Student: The target is the (S)-ureidoglycine aminohydrolase cupin domain-containing protein from Pseudomonadota.

Target sequence: MAITVIRHGITLDELDAWGSVADLGSEILEGEVKAFGKMTAGAPTDPVSAAYFGTTAGKFRMTYPFSEQATVVSGEVRLTDESTGQSTLYKAGDSWFVSKGTPVLWEVADGGFVKHYYAVA

Starting minibinder: SRMTDDQLFEKYEAIVARRRRLAASVDLNDPPNRSLIPGQAFFIRAHVEFAAESNPRFLRLLQ

Predicted starting complex, target first:
């Protein structure tokens, strides 16, 4: 039982190192794309979870294994839905919802980005 | 250009094995590494469970 504040302006150096996005199941296309995160709700086996997540610059692909609502809290990231071809640049304060099974291309400029998300399996 | 189930299974199997080796080799008490293992496990479990929806053999990787 708690209210957890979701803060904007969180940067990568405030998060834990999670290896690269490839260690998380993504396909790297360009760059080292290091991954960082910190859980805000849920445990690894829970059907619902929330976390800060961010990466360094690069390009990578992931087919979403869960549905997700996310908000960018620092930096920016371009997502391209590869099933439709729609491409959107999300800046701090912008949000998206993405359905499980959606193939997404991620493009992260220098400086990286951080989002807060919650995910439902 | 999509991976076959065999290729995808091998990819996830390699990630799981690498995570186990990382768990044995990094200092998990060092603050930047504290959530390394559960952070990685969270995503890999999700990917394995999603693949298992069409091919249940993927559930072997959660053992």
């Amino acid at each position: 039982m708690a209210i957890t504040v979701i803060r904007h302006g969180i940067t990568l150096d405030e998060l834990d190192a999670w290896g690269s996005v490839a260690d998380l199941g993504s396909e790297i296309l360009e760059g080292e794309v290091k991954a960082f995160g910190k859980m805000t709700a849920g445990a690894p086996t829970d059907p619902v979870s929330a976390a800060y997540f961010g990466t360094t610059a690069g390009k990578f692909r992931m087919t979403y294994p869960f549905s997700e609502q996310a908000t960018v809290v620092s930096g920016e990231v371009r997502l391209t839905d590869e099933s439709t071809g729609q491409s959107t640049l999300y800046k701090a304060g912008d949000s998206w919802f993405v359905s499980k099974g959606t193939p997404v291309l991620w493009e992260v400029a220098d400086g990286g980005f951080v989002k807060h998300y919650y995910a439902v399996a | 250009s999509r991976m076959t189930d065999d290729q995808l299974f091998e990819k996830y199997e390699a990630i799981v094995a690498r995570r186990r080796r990382l768990a044995a080799s990094v200092d998990l008490n060092d603050p930047p590494n504290r959530s390394l293992i559960p952070g990685q496990a969270f995503f890999i479990r999700a990917h394995v469970e999603f693949a298992a929806e069409s091919n249940p053999r993927f559930l072997r990787l959660l053992q």

All structures and outcomes here are computed predictions, and none is measured in a lab.

What does R18M/F42Y do to the binder?

Tutor: It is predicted to be neutral, so the starting design remains the baseline. In the binder's first helix, M18 trades a salt bridge with target D23 for simple packing. In the second helix, Y42 still rests on target P44, reaches target F66 and hydrogen-bonds to target S49. A loss and a gain may cancel, or neither edit may matter much.

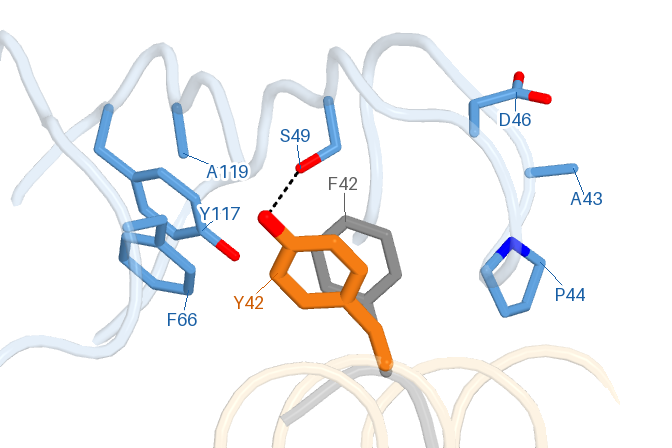
F42Y near target P44, S49 and F66, with the old side chain gray, the new one orange and target residues blue. These views use one predicted model apiece and draw its polar contacts as dashes; the text counts only contacts that most of the models share.

Student: What about K11F/L36F?

Tutor: This variant is predicted to improve binding and becomes the baseline. In the first helix, K11 hydrogen-bonds to the backbone of target G25, whereas F11 lies across target A22, G25 and S26. Such small residues plausibly leave room for a flat ring. In the second helix, position 36 moves from target W18 to P44, while binder I37 picks up W18 and binder S35 lets go of target D16. This comparison alone cannot credit either edit.

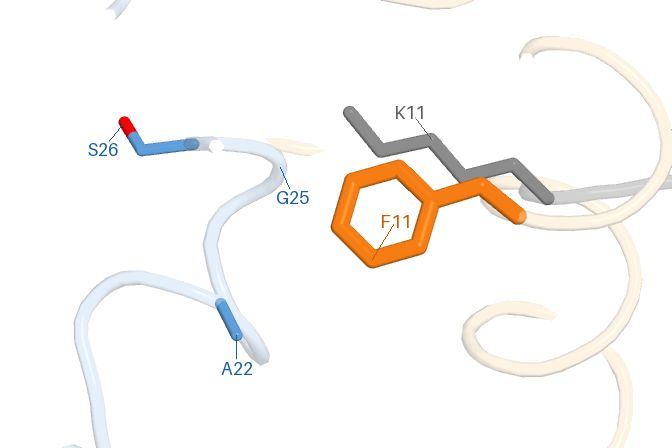
K11F beside target A22, G25 and S26.

Student: With both carried forward, how does I44M/E53L fare?

Tutor: It comes out far behind in the prediction. M44 rests against target L24, which I44 only grazes, but L53 cannot keep the salt bridge from E53 to target K100 and finds no steady partner. The binder also shifts on the target. Either the lost charge pair or the longer side chain at 44 could be responsible.

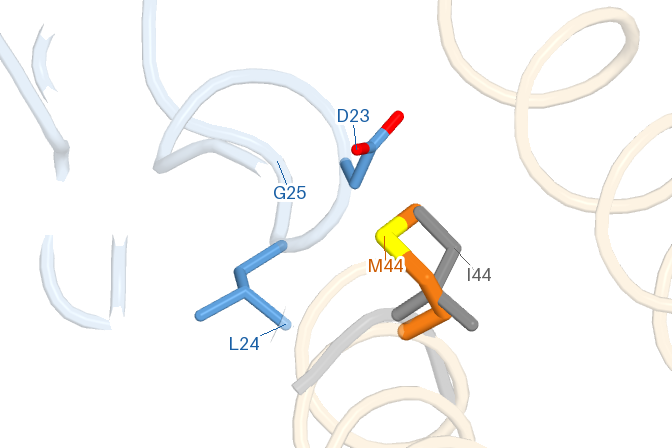
I44M beside target D23, L24 and G25.

Student: And F43N on its own?

Tutor: The calculation strongly disfavors it. Binder F43, in the second helix, sits against target L24, M62, F66 and Y117, a largely hydrophobic patch. The variant cannot be placed reliably on the target, so its contacts are unknown. This particular baseline seems to depend on ring packing that a small polar amide does not supply.

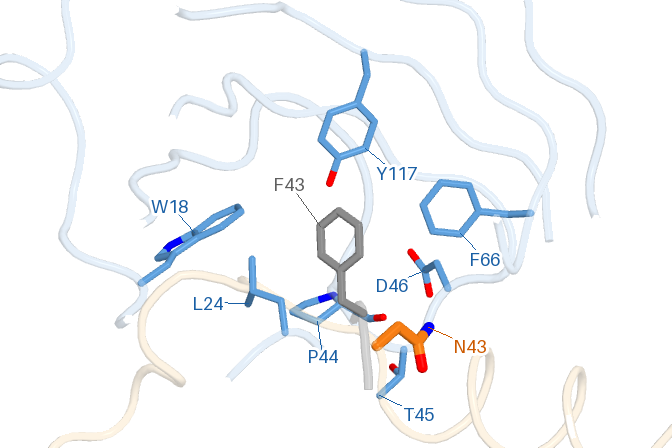
F43N laid onto the baseline's pose, near target W18, L24, F66 and Y117.

Student: What happens with F42W/E53W?

Tutor: The pair is predicted to weaken binding. W42 keeps the contacts of F42 with target P44, S49, F66 and A119, adds V48 and A121, and hydrogen-bonds to the backbone of target D46. W53 leans on target K100, but the salt bridge is gone. Losing that charge may outweigh the extra packing, or the larger ring at 42 may fit less comfortably.

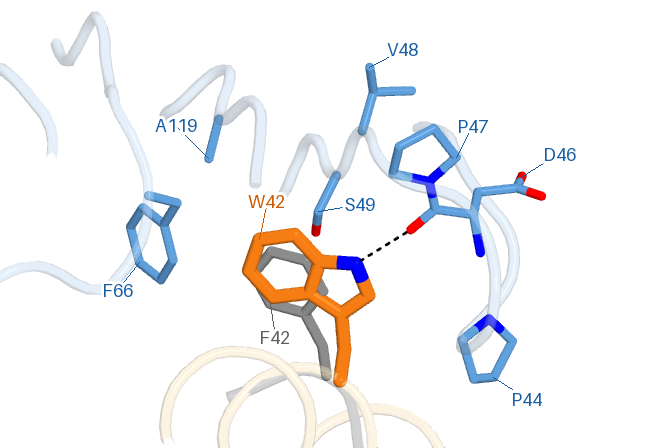
F42W among target P44, D46, V48, S49, F66 and A119.

Student: How about a small residue there, F42S?

Tutor: That is predicted to be deleterious. Serine keeps target P44 but no longer reaches S49, F66 or A119. Since this is a single edit, it suggests that the ring's reach across this mostly nonpolar surface is useful.

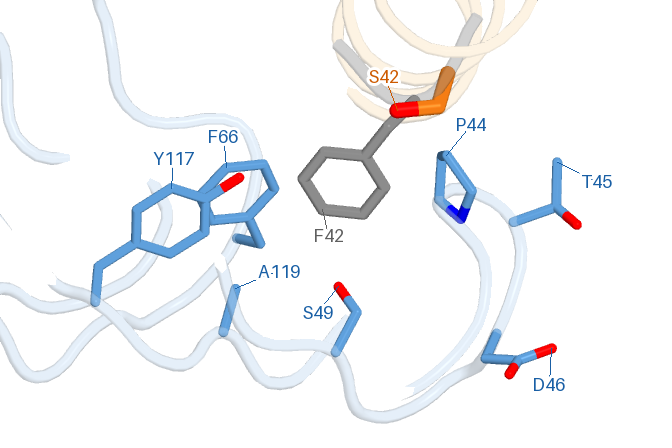
F42S near target P44, S49, F66 and A119.

Student: What does R2K/Y12R do?

Tutor: It is predicted to impair binding severely, and no dependable bound arrangement emerges. In the baseline, R2 in the binder's opening loop forms a salt bridge with target E82, touches target P103 and lies near the like charge of target R61. Binder Y12 only brushes target G25. Lysine keeps the charge and Y12 contributes little contact, so the contacts do not explain so large a drop.

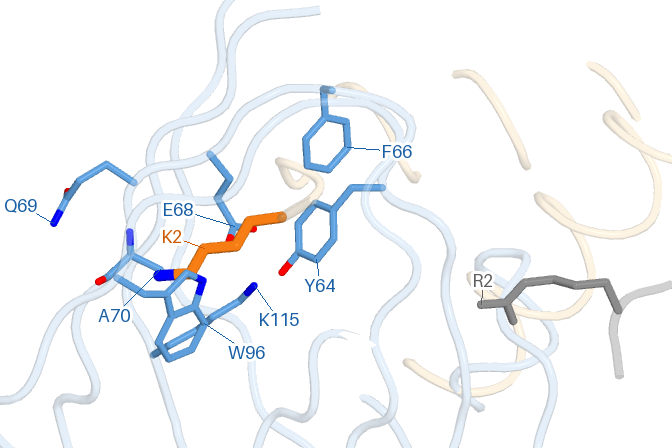
R2K laid onto the baseline's pose, with target Y64, F66, E68 and W96 among the residues drawn.

Student: And F11R/Q40Y?

Tutor: This variant is disfavored by the calculation. R11 replaces the ring's packing with hydrogen bonds to the backbone of target G25 and S26. In the second helix, Q40 hydrogen-bonds to the backbone of target W18 and lies against target D23 and L24, whereas Y40 merely skims L24. The new hydrogen bonds apparently fail to repay what is lost, though the blame cannot be divided.

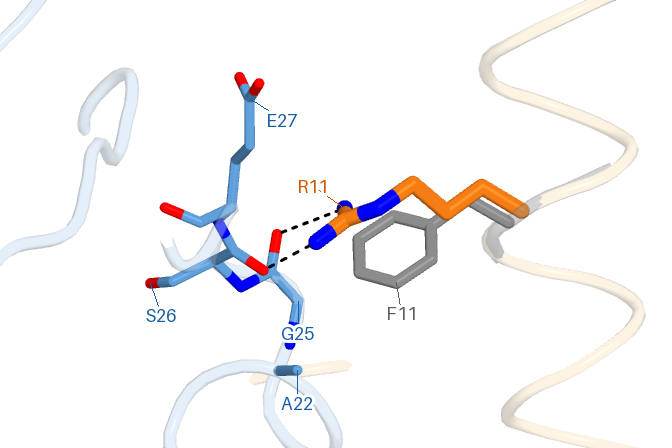
F11R beside target A22, G25, S26 and E27.

Student: What about F43V?

Tutor: It comes out behind in the prediction. Valine holds on to target L24 but loses M62, F66 and Y117. It is hydrophobic, yet probably too short to span the patch that phenylalanine covers in this baseline.

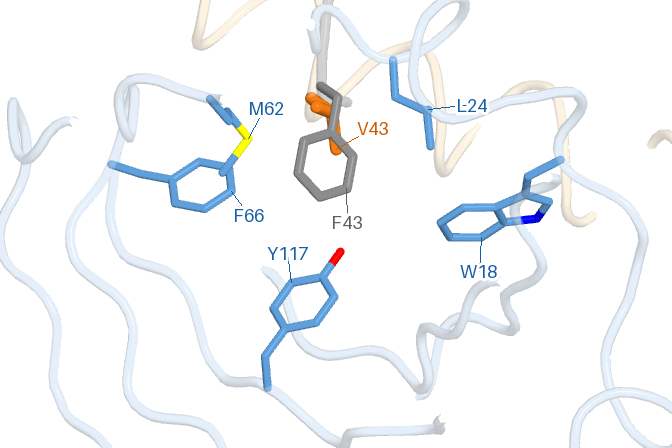
F43V near target L24, M62, F66 and Y117.

Student: How does I37A/A46L compare?

Tutor: It is predicted to weaken binding. Both edits lie in the second helix. Trimming I37 to alanine nearly removes its contact with target W18, while L46 meets the same target residues as A46, P65 and F66. The cost could come from lost packing at 37 or from added bulk at 46 that finds no new partner.

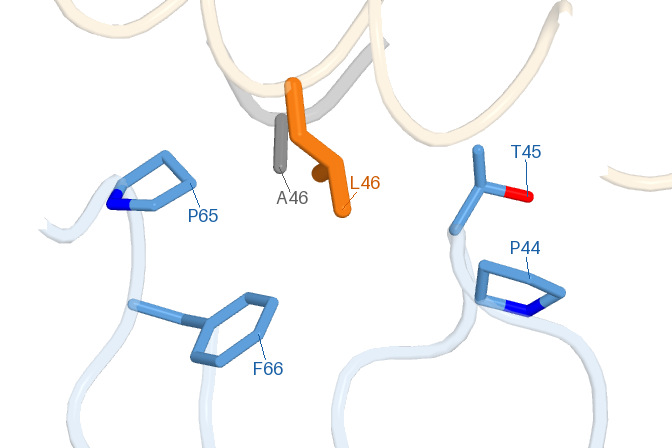
A46L near target P44, T45, P65 and F66.

Student: What is the outcome for F43D/F50S?

Tutor: It is predicted to be strongly deleterious, with no trustworthy placement of the binder. The edits remove the ring on the patch around target L24 and also the F50 ring, which lies on target P65, K100 and G101. Burying aspartate among nonpolar groups is generally costly, which may compound the lost packing.

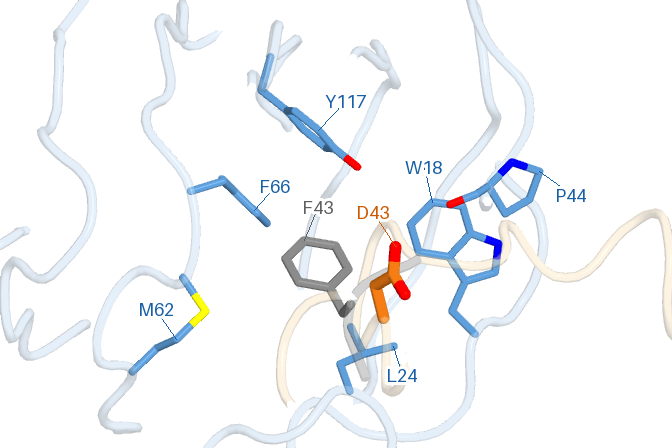
F43D laid onto the baseline's pose, near target L24, M62, F66 and Y117.

Student: And uncharged residues at those positions, F43S/F50N?

Tutor: That also falls far behind in the prediction, and again the bound position is uncertain. A negative charge is therefore not needed for such a drop. Removing both rings is the shared feature, although neither variant isolates the contribution of binder F50.

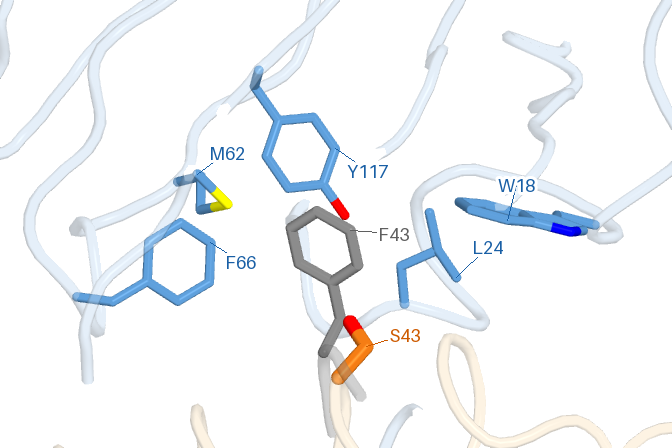
F43S laid onto the baseline's pose, near target W18, L24, M62 and F66.

Student: What does F11L do?

Tutor: It is predicted to impair binding. Where F11 covers target A22, G25 and S26, leucine hardly reaches G25 and S26. Hydrophobicity alone seems insufficient here, and a broad, flat ring probably suits this stretch of target backbone better than a branched side chain.

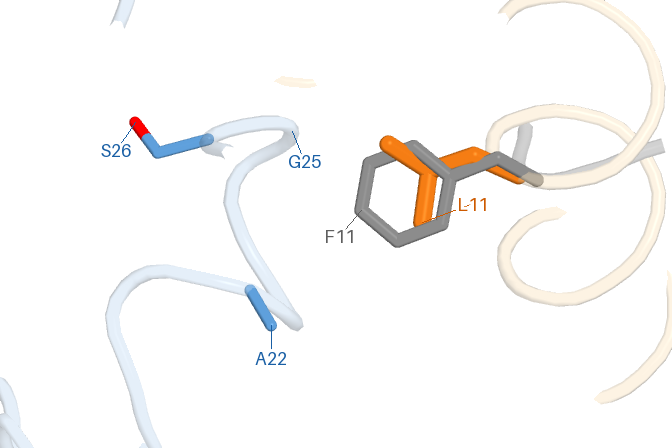
F11L beside target A22, G25 and S26.

Student: How does P38E/F43N fare?

Tutor: It is favored by the calculation and becomes the baseline. Binder P38, in the second helix, contacts target W18, M39 and P44, while E38 only grazes P44. N43 retains just target L24 from the ring's patch. Meanwhile binder S35 regains hydrogen bonds with target D16 and W18.

F43N alone is strongly disfavored, so P38E makes the difference in its presence. Replacing proline might let the helix settle differently, but that is an inference. The contacts do not explain the gain well, since binder S35 also recovers target D16 in some disfavored variants.

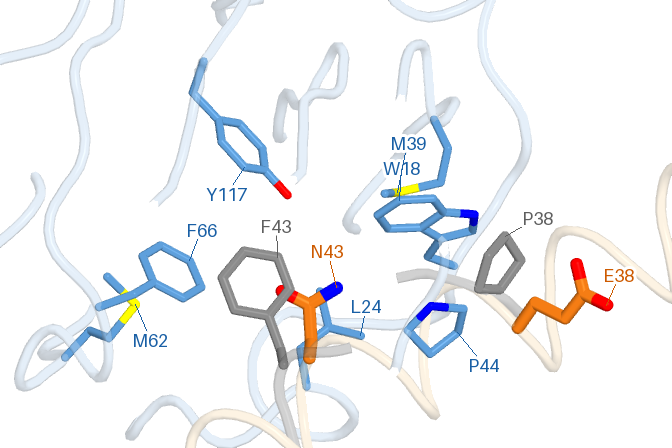
P38E and F43N near target W18, L24, M39, P44 and F66.

Student: From that baseline, what about R2D/F36D?

Tutor: It is predicted to weaken binding greatly, leaving no reliable model of the complex. Binder R2 has no steady target contact in this baseline, while F36 now rests on target A17 and W18. A carboxylate likely suits that nonpolar spot poorly, though the charge reversal at position 2 may also contribute.

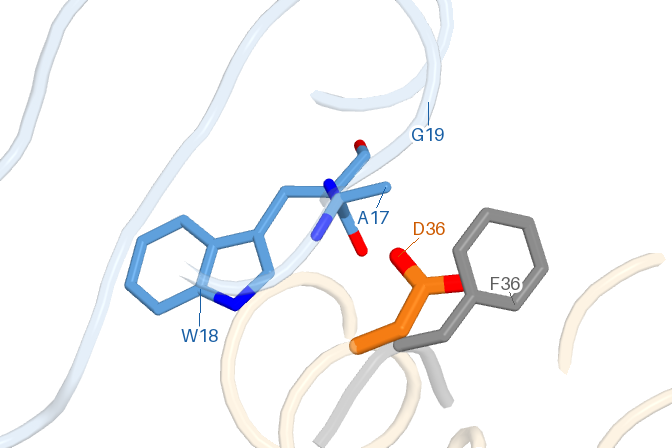
F36D beside target A17, W18 and G19.

Student: And Q40H/H47Y?

Tutor: The calculation disfavors it heavily. H40 exchanges the hydrogen bond to the backbone of target W18 for one to the backbone of target D23. Farther along the second helix, Y47 keeps the contacts of H47 with target G25, M62 and P65 and adds L24. The bond to W18 may be especially useful, or tyrosine may crowd its site, but the contacts alone do not account for the size of the loss.

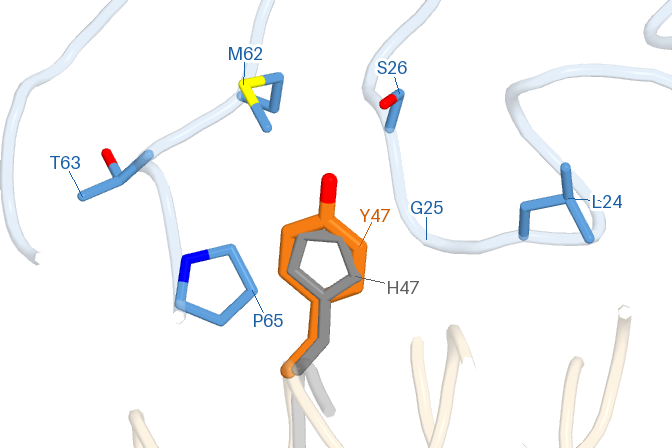
H47Y among target L24, G25, M62 and P65.

Student: What does F36L do?

Tutor: It is predicted to strengthen binding and is carried forward. Restoring the starting leucine keeps the contact with target W18 and drops the one with target A17. Leucine may fit against the tryptophan more easily, although no new contact explains the gain. This hints that K11F drives the earlier benefit of K11F/L36F, with the caveat that the surrounding sequence now differs.

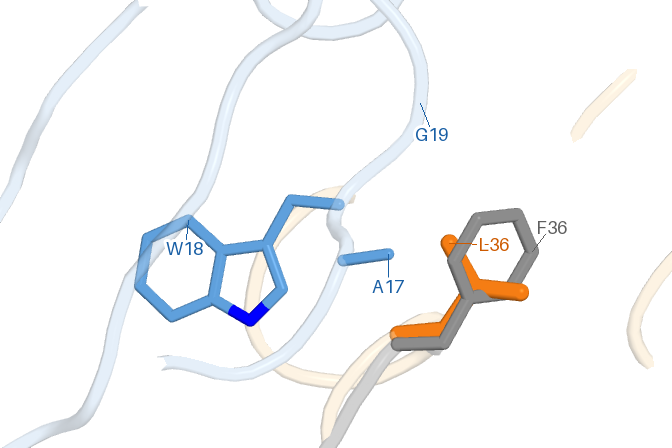
F36L beside target A17, W18 and G19.

Student: Which design is best overall?

Tutor: The one carrying K11F/P38E/F43N relative to the start. It comes out far ahead of the starting design in the prediction, and its interface is modelled with confidence.

Final sequence: SRMTDDQLFEFYEAIVARRRRLAASVDLNDPPNRSLIEGQAFNIRAHVEFAAESNPRFLRLLQ

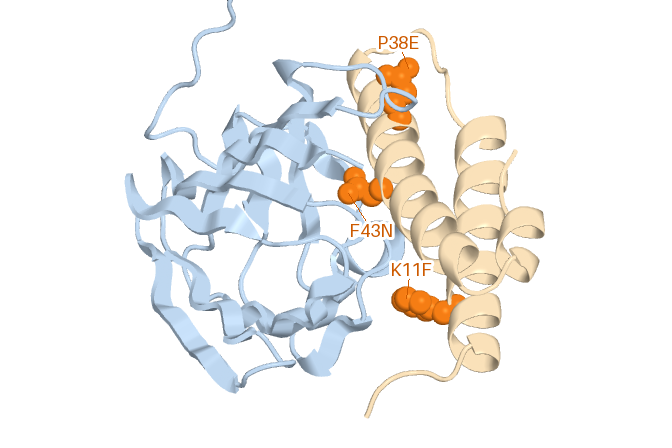
The whole final complex, with the target pale blue, the binder pale orange and the side chains from K11F/P38E/F43N as orange spheres.

Student: So what does this target want from a binder?

Tutor: On the binder's first helix, the predictions favor a flat aromatic ring at 11 over target G25 and S26. Binder I15 and R18 meet target D23, though the R18 salt bridge can go without predicted cost when F42Y accompanies the edit.

On the second helix, they favor leucine at 36 against target W18, flanked by hydrogen-bonding side chains: binder S35 to target D16 and W18, and binder Q40 to the W18 backbone. Position 42 suits phenylalanine, or perhaps tyrosine, against target P44, S49 and F66. The best design also keeps its small A46, its H47 and its aromatic F50 around target P65, with its acidic E53 paired to target K100, although no single edit isolates these. Position 43 depends on context: phenylalanine is favored alongside binder P38, yet E38 with N43 does better.

The predictions argue against shrinking the rings at 11 or 42, or replacing F43 alone with a smaller residue. Paired edits suggest avoiding aspartate at 36, a small polar residue at 50, and loss of Q40 or E53. Extra bulk and added contacts do not reliably improve predicted binding, so each edit needs judging in the sequence that will carry it.